Ranked variants of a minibinder against nucleoside 2-deoxyribosyltransferase

Target, nucleoside 2-deoxyribosyltransferase: MLRMFVTAPFLNEETKDQINYLCSLVKKAGFIDYCFSRDEKEFADSQEMMSRAKEEIEKSDCLLIDMTDKPTGRALEAGMAYALGKKVVVIMKKGTQIKDTTRGVSTLVIEYNNIDEIVAPLSRLV

Starting minibinder, 94 residues: SNSPFAQLSPQQQQERREEDEAMLDYLKGKTDDDVQTEILNIHRRAARARRAGDRKAVNEAIQEGYDFVIRVMRAARLARARGGPPAFVASWSN

This is the structural model for those sequences.
Amino acid sequence: MLRMFVTAPFLNEETKDQINYLCSLVKKAGFIDYCFSRDEKEFADSQEMMSRAKEEIEKSDCLLIDMTDKPTGRALEAGMAYALGKKVVVIMKKGTQIKDTTRGVSTLVIEYNNIDEIVAPLSRLV
Amino acid sequence: SNSPFAQLSPQQQQERREEDEAMLDYLKGKTDDDVQTEILNIHRRAARARRAGDRKAVNEAIQEGYDFVIRVMRAARLARARGGPPAFVASWSN
């Protein structure tokens, strides 16, 4: 079973349902989901945080990133996945503009009106 | 006292300050998209090294990408502390 590293906003009361729902769609598509925001929370410093992210991406087959709001900070994780030879799956609302550099590191770009629409194309990667 | 900066020698503190000023100068006129593009370009070089079987170069480029992000965040915090507007890099504090 393939493992998906899910990038997501920081976990808090406002974001937890969004994060859990996204991860549920990834699981429904047939992946073992791992979400850094949900599954890792307390690091001694930023270097430990980066080391843990690299380790978990290395264990993964794919990385998922939603580019609708152009999350510059999460671009580091997407870059690491690309550098480590992992598939980078970009999801975004229809009409989102992304640079050629972003397309160049992606294996798959999924445009959606409703986020539920990501399940079918994700399941074709399994 | 417990801050990583305060633990540096005077020479190291000066080098850190010079590095921060250079990054602020680099970031003048840059957007979040420009910084994102640079992060991804560093990792594209790493991917070329991986395809060539050069594992050391892959690890160095991944570290380079991380170090670049740390320098950007540090410079953004410095700009904020000086009362200037945090450019588009304000979201980097995450």
């Amino acid at each position: 079973m393939l493992r998906m590293f899910v990038t997501a906003p920081f976990l808090n009361e406002e974001t937890k349902d969004q994060i859990n729902y996204l991860c549920s769609l990834v699981k429904k598509a047939g992946f073992i989901d791992y979400c850094f925001s949900r599954d890792e929370k307390e690091f001694a410093d930023s270097q430990e945080m980066m080391s843990r992210a690299k380790e978990e991406i290395e264990k993964s087959d794919c990385l998922l990133i939603d580019m609708t709001d152009k999350p510059t900070g999460r671009a580091l994780e997407a870059g690491m996945a690309y550098a480590l030879g992992k598939k980078v799956v970009v999801i975004m609302k229809k009409g989102t503009q992304i640079k050629d550099t972003t397309r160049g590191v992606s294996t798959l770009v999924i445009e959606y009106n409703n986020i539920d629409e990501i399940v079918a194309p994700l399941s074709r990667l399994v | 006292s417990n801050s990583p900066f305060a633990q540096l020698s005077p020479q190291q503190q000066q080098e850190r300050r010079e590095e921060d000023e250079a990054m602020l100068d680099y970031l003048k006129g840059k957007t979040d998209d420009d910084v994102q593009t640079e992060i991804l370009n560093i990792h594209r070089r790493a991917a070329r090294a991986r395809r060539a079987g050069d594992r050391k170069a892959v690890n160095e480029a991944i570290q380079e990408g991380y170090d670049f992000v740390i320098r950007v965040m540090r410079a953004a915090r410095l700009a904020r502390a000086r009362g200037g507007p945090p450019a588009f890099v304000a979201s980097w504090s995450n």

The site is mostly helical, with a nonpolar stretch (target Ala75, Leu76, Gly79, Met80, Ala83 and Leu84) and lysines at its margins. Binder helix 2 lies along it, reaching from target Lys99 to Gly85, while helix 3 meets target Met50 and Lys54. All structures and binding outcomes here come from computation, and none from measurement. Each round is compared with the reference, the best design so far, beginning with the starting sequence.

1. D32P replaces Asp32 of binder helix 2, which only grazes target Thr72. The calculation strongly favors the mutation, and it enters the reference. Pro32 rests against target Lys70, binder Asp33 gains a salt bridge to that lysine, and binder Gln36 gains contact with it and a hydrogen bond to the backbone of target Pro71. Proline may stiffen this part of the helix and position its neighbors.

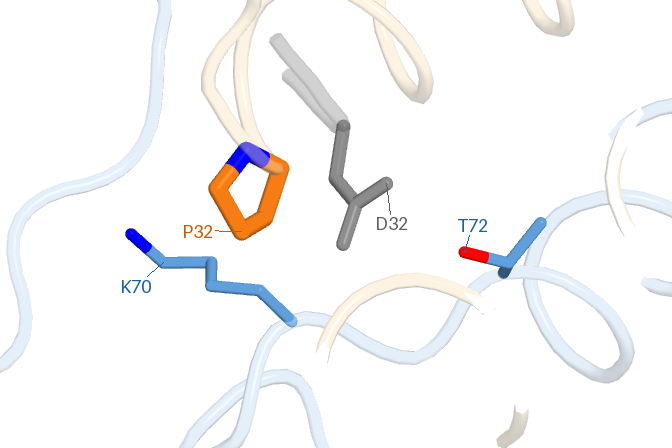
D32P beside target Lys70 and Thr72, with the old side chain in gray, the new one in orange and target residues in blue. Only one of the repeated predictions is pictured each time, with dashes for its possible hydrogen bonds; the discussion ignores those that don't recur across predictions.

2. R50S changes Arg50 of helix 2, which hydrogen-bonds to the backbone of target Ala83 and lies against Leu84 and Gly85. The change is computed to be highly unfavorable. Ser50 keeps the hydrogen bond but loses both other contacts, suggesting that the reach of the long side chain matters.

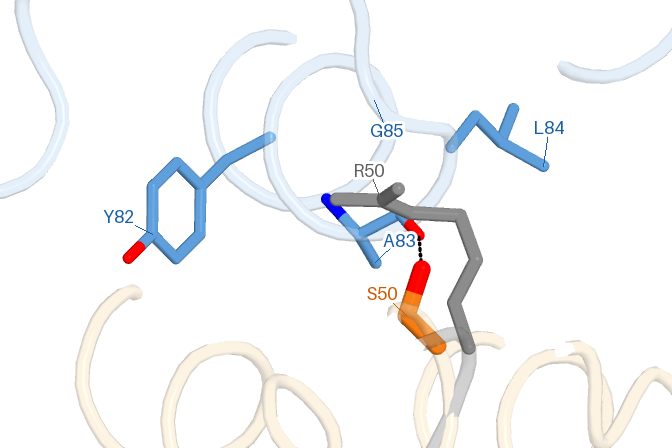
R50S with target Ala83, Leu84 and Gly85.

3. Binder Gln36, in helix 2, touches target Lys70 and Ala75 and bonds to the Pro71 backbone. Q36D is strongly disfavored by the calculation. The binder shifts, and Asp36 retains only the Ala75 contact. A shorter, charged side chain probably suits this partly nonpolar spot poorly.

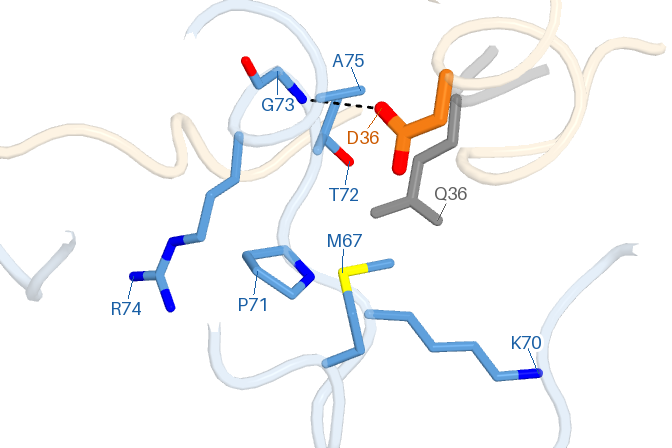
Q36D among target Lys70, Pro71, Thr72 and Ala75.

4. L40S replaces the helix 2 leucine that sits against target Thr101, Thr102 and Val105. The calculation disfavors it by a wide margin and yields no reliable placement of the binder. A small polar serine presumably cannot supply the same nonpolar packing.

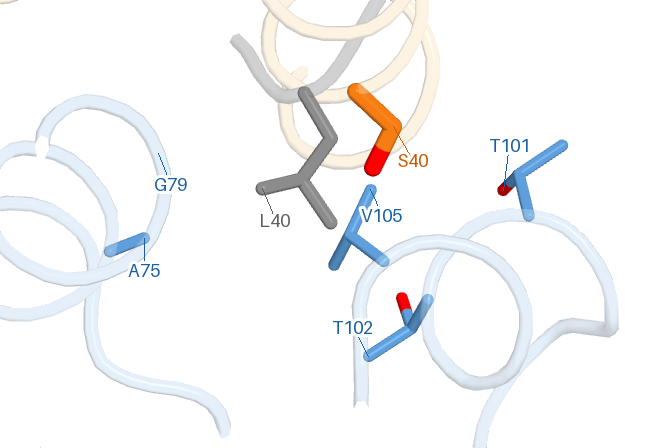
L40S with target Thr101, Thr102 and Val105.

5. Q63N and M73N are made together in helix 3, where Gln63 hydrogen-bonds to target Gln47 and Met73 brushes target Gly73. The pair is computed to be very unfavorable. Asn63 only skims target Met50, and Asn73 has no lasting partner. The lost hydrogen bond may contribute, but neither mutation is tested alone.

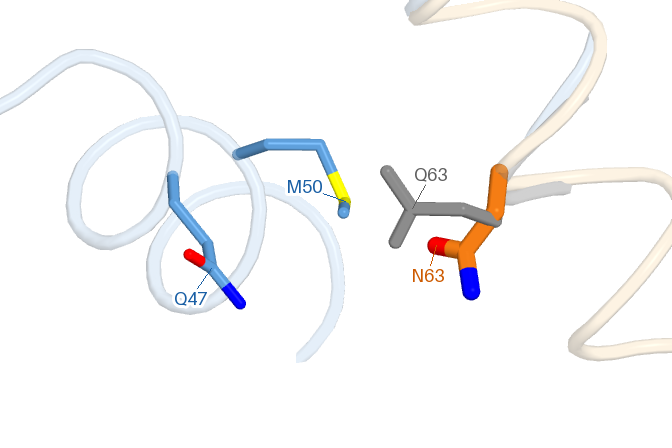
Q63N near target Gln47 and Met50.

6. Q36I returns to the glutamine that meets target Lys70, Ala75 and the Pro71 backbone. It is favored by the calculation and joins D32P in the reference. Ile36 gives up the hydrogen bond but nestles among target Met67, Lys70, Thr72 and Ala75, while binder Val35 gains contact with Thr72. The broader nonpolar packing appears to outweigh the lost bond.

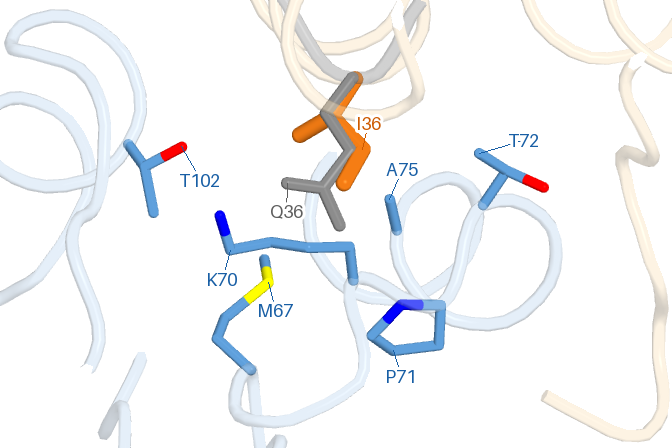
Q36I among target Met67, Lys70, Thr72 and Ala75.

7. D33H alters Asp33 of helix 2, which touches target Lys70 and Lys99 and forms a salt bridge with the former. The computed result is highly unfavorable. His33 still touches both lysines, but the salt bridge is gone, so negative charge is probably what this position contributes.

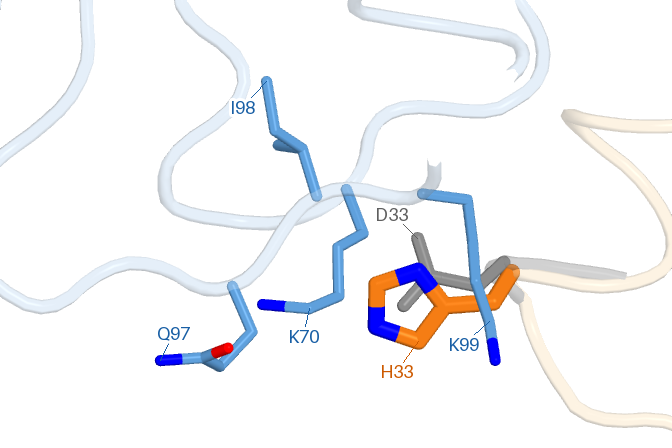
D33H with target Lys70 and Lys99.

8. A47M and Q63S change Ala47 of helix 2, which faces target Tyr82, and Gln63, the hydrogen-bond partner of target Gln47. The calculation strongly disfavors the combination. No dependable complex is predicted. Crowding by methionine, loss of the hydrogen bond, or both could be responsible.

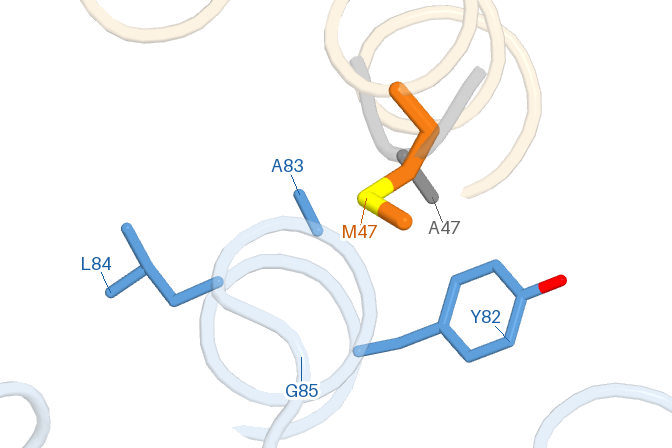
A47M beside target Tyr82 and Ala83.

9. D33W puts tryptophan in place of the aspartate that pairs with target Lys70 and touches Lys99. It is computed to be unfavorable. Trp33 spreads over target Met67, Lys70, Ile98 and Lys99 without a salt bridge. The added packing may partly repay the lost charge, which would explain a smaller penalty than with histidine.

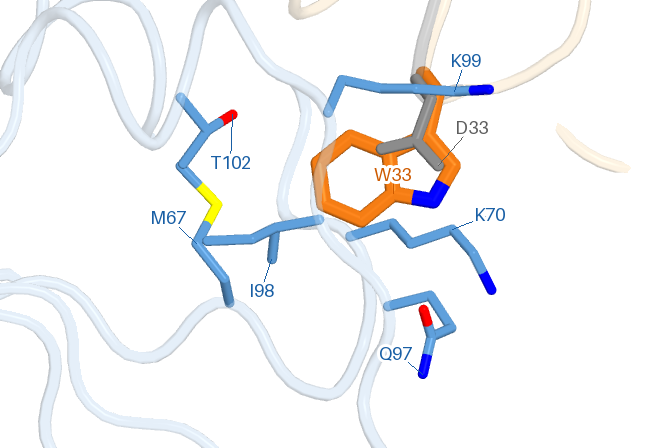
D33W with target Met67, Lys70, Ile98 and Lys99.

10. H43F exchanges the helix 2 ring that covers target Gly79, Met80 and Ala83. The calculation neither favors nor disfavors it, and the reference keeps His43. Phe43 holds the same contacts and adds target Leu76, suggesting that either flat ring can cover this patch.

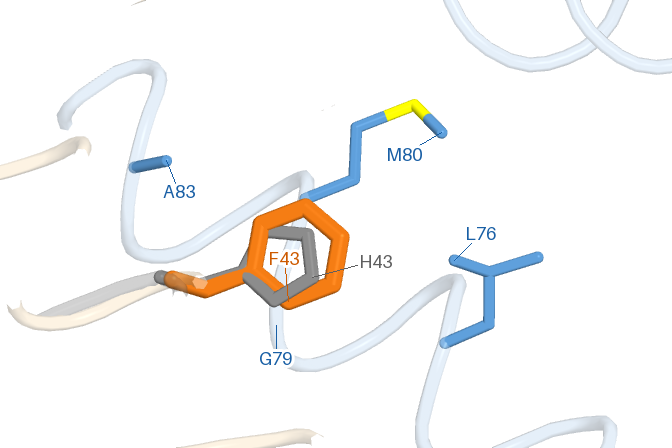
H43F with target Leu76, Gly79, Met80 and Ala83.

11. I36A shortens the isoleucine lying among target Met67, Lys70, Thr72 and Ala75. This mutation is heavily disfavored by the calculation, and the binder cannot be placed with confidence. A methyl group is probably too small for a space that glutamine and isoleucine can both occupy.

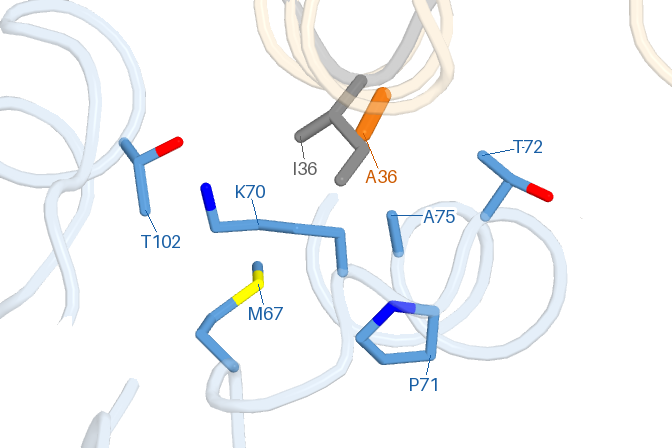
I36A laid onto the earlier design's pose, with target Met67, Lys70, Thr72 and Ala75.

12. R50M revisits the arginine that bonds to the target's Ala83 backbone and touches Leu84 and Gly85. The calculation disfavors it. The new methionine keeps only the Leu84 contact. Its penalty is smaller than that of serine, which keeps only the hydrogen bond, so packing may be the larger part of arginine's contribution.

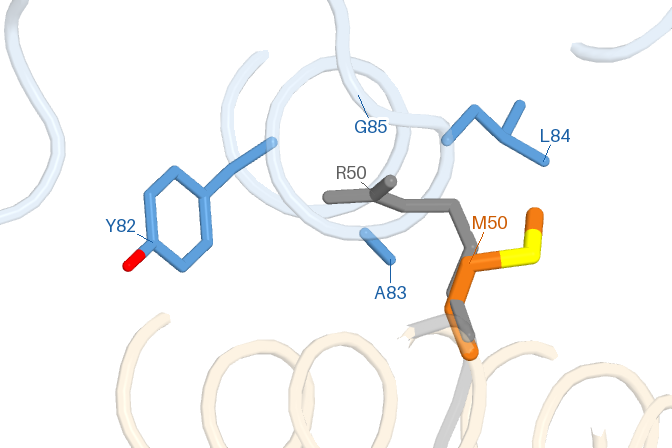
R50M beside target Ala83, Leu84 and Gly85.

13. S93L changes a loop serine near the binder's C-terminus that makes only glancing contact with target Pro9, Phe10 and Arg74. The mutation is computed to be about neutral and is not carried forward. Leu93 finds no steady partner, probably because it lies at the fringe of the interface.

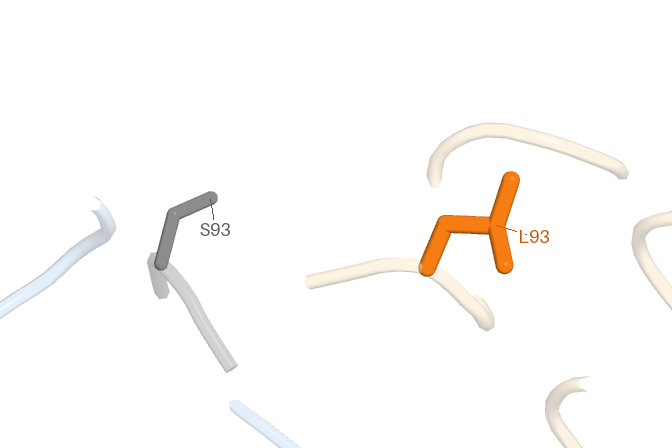
S93L with the old binder laid onto the new pose and no target residue close enough to draw.

14. T37I replaces Thr37 of helix 2, which leans on target Thr101. The calculation shows no clear preference, so threonine stays. Ile37 keeps that contact and also reaches target Lys99. Both side chains are beta-branched and may fill the position about equally well.

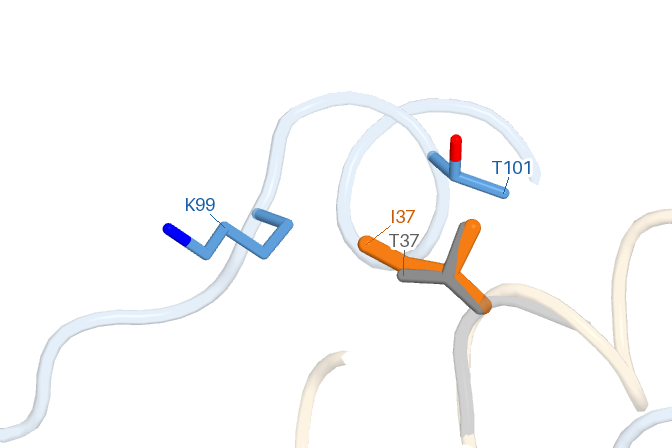
T37I with target Lys99 and Thr101.

15. A46W enlarges the helix 2 alanine that sits against target Ala83. It is computed to be strongly unfavorable, and no trustworthy arrangement of the two proteins emerges. The helices likely approach too closely here to admit an indole ring.

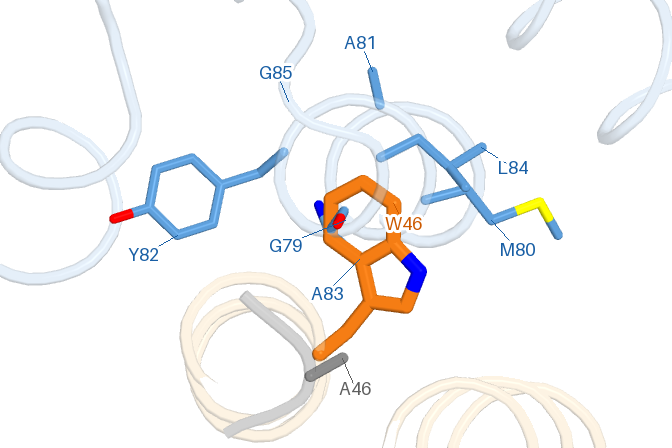
A46W laid onto the earlier design's pose, with target Gly79 through Gly85.

16. Y66M and S91A are made together. Tyr66 of helix 3 touches target Ser46, Gln47, Met50 and Leu76, hydrogen-bonding to Ser46 and the Gln47 backbone, while the backbone of Ser91 in helix 4 bonds to target Thr72. The calculation favors the pair, and both enter the reference. Met66 lies against target Met50 and Lys54, and Ala91 has no persistent contact. Binder Val69 also gains target Met50, and binder Ile70 gains target Ser46 and Gln47. A flexible methionine may let helix 3 settle better, though the two mutations' effects cannot be separated.

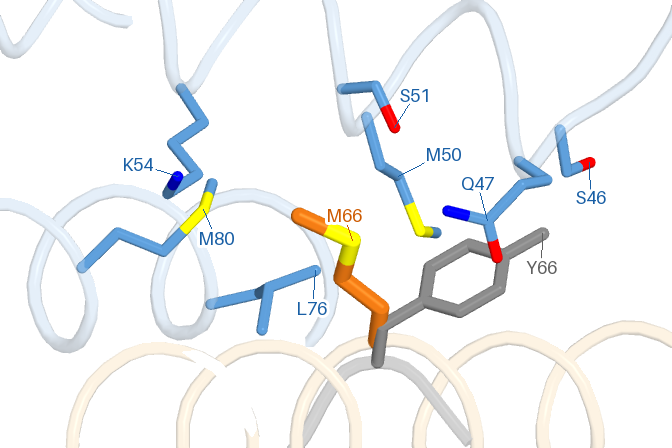
Y66M among target Ser46, Gln47, Met50 and Lys54.

The best design overall carries D32P, Q36I, Y66M and S91A. The calculation strongly favors it over the start and predicts its interface with confidence.

Final sequence: SNSPFAQLSPQQQQERREEDEAMLDYLKGKTPDDVITEILNIHRRAARARRAGDRKAVNEAIQEGMDFVIRVMRAARLARARGGPPAFVAAWSN

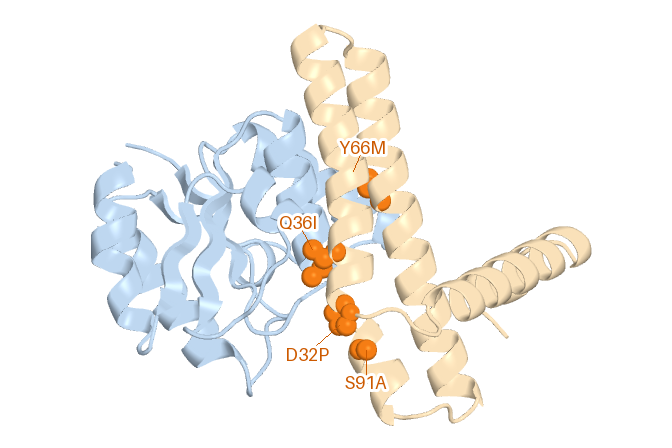
The whole final complex, with the target in pale blue, the binder in pale orange and side chains that differ from the start as orange spheres.

Against this target, the predictions favor an interface carried largely by binder helix 2. They prefer proline at 32, a negative charge at 33 beside target Lys70, and substantial aliphatic side chains at 36 and 40, facing target Ala75 and Val105 respectively. At 50 they prefer arginine, which offers both reach and a hydrogen bond to the target backbone. Histidine or phenylalanine serves at 43, and threonine or isoleucine at 37. On helix 3, the favored design keeps Gln63 opposite target Gln47 and sets Met66, Val69 and Ile70 against target Met50, although the evidence for 63 and 66 comes only from paired mutations.

The predictions argue against short side chains at binder positions 36, 40 and 50, loss of the charge at 33, and bulk at 46 and possibly 47. Extra contacts alone, as with Trp33 or Phe43, do not ensure better predicted binding.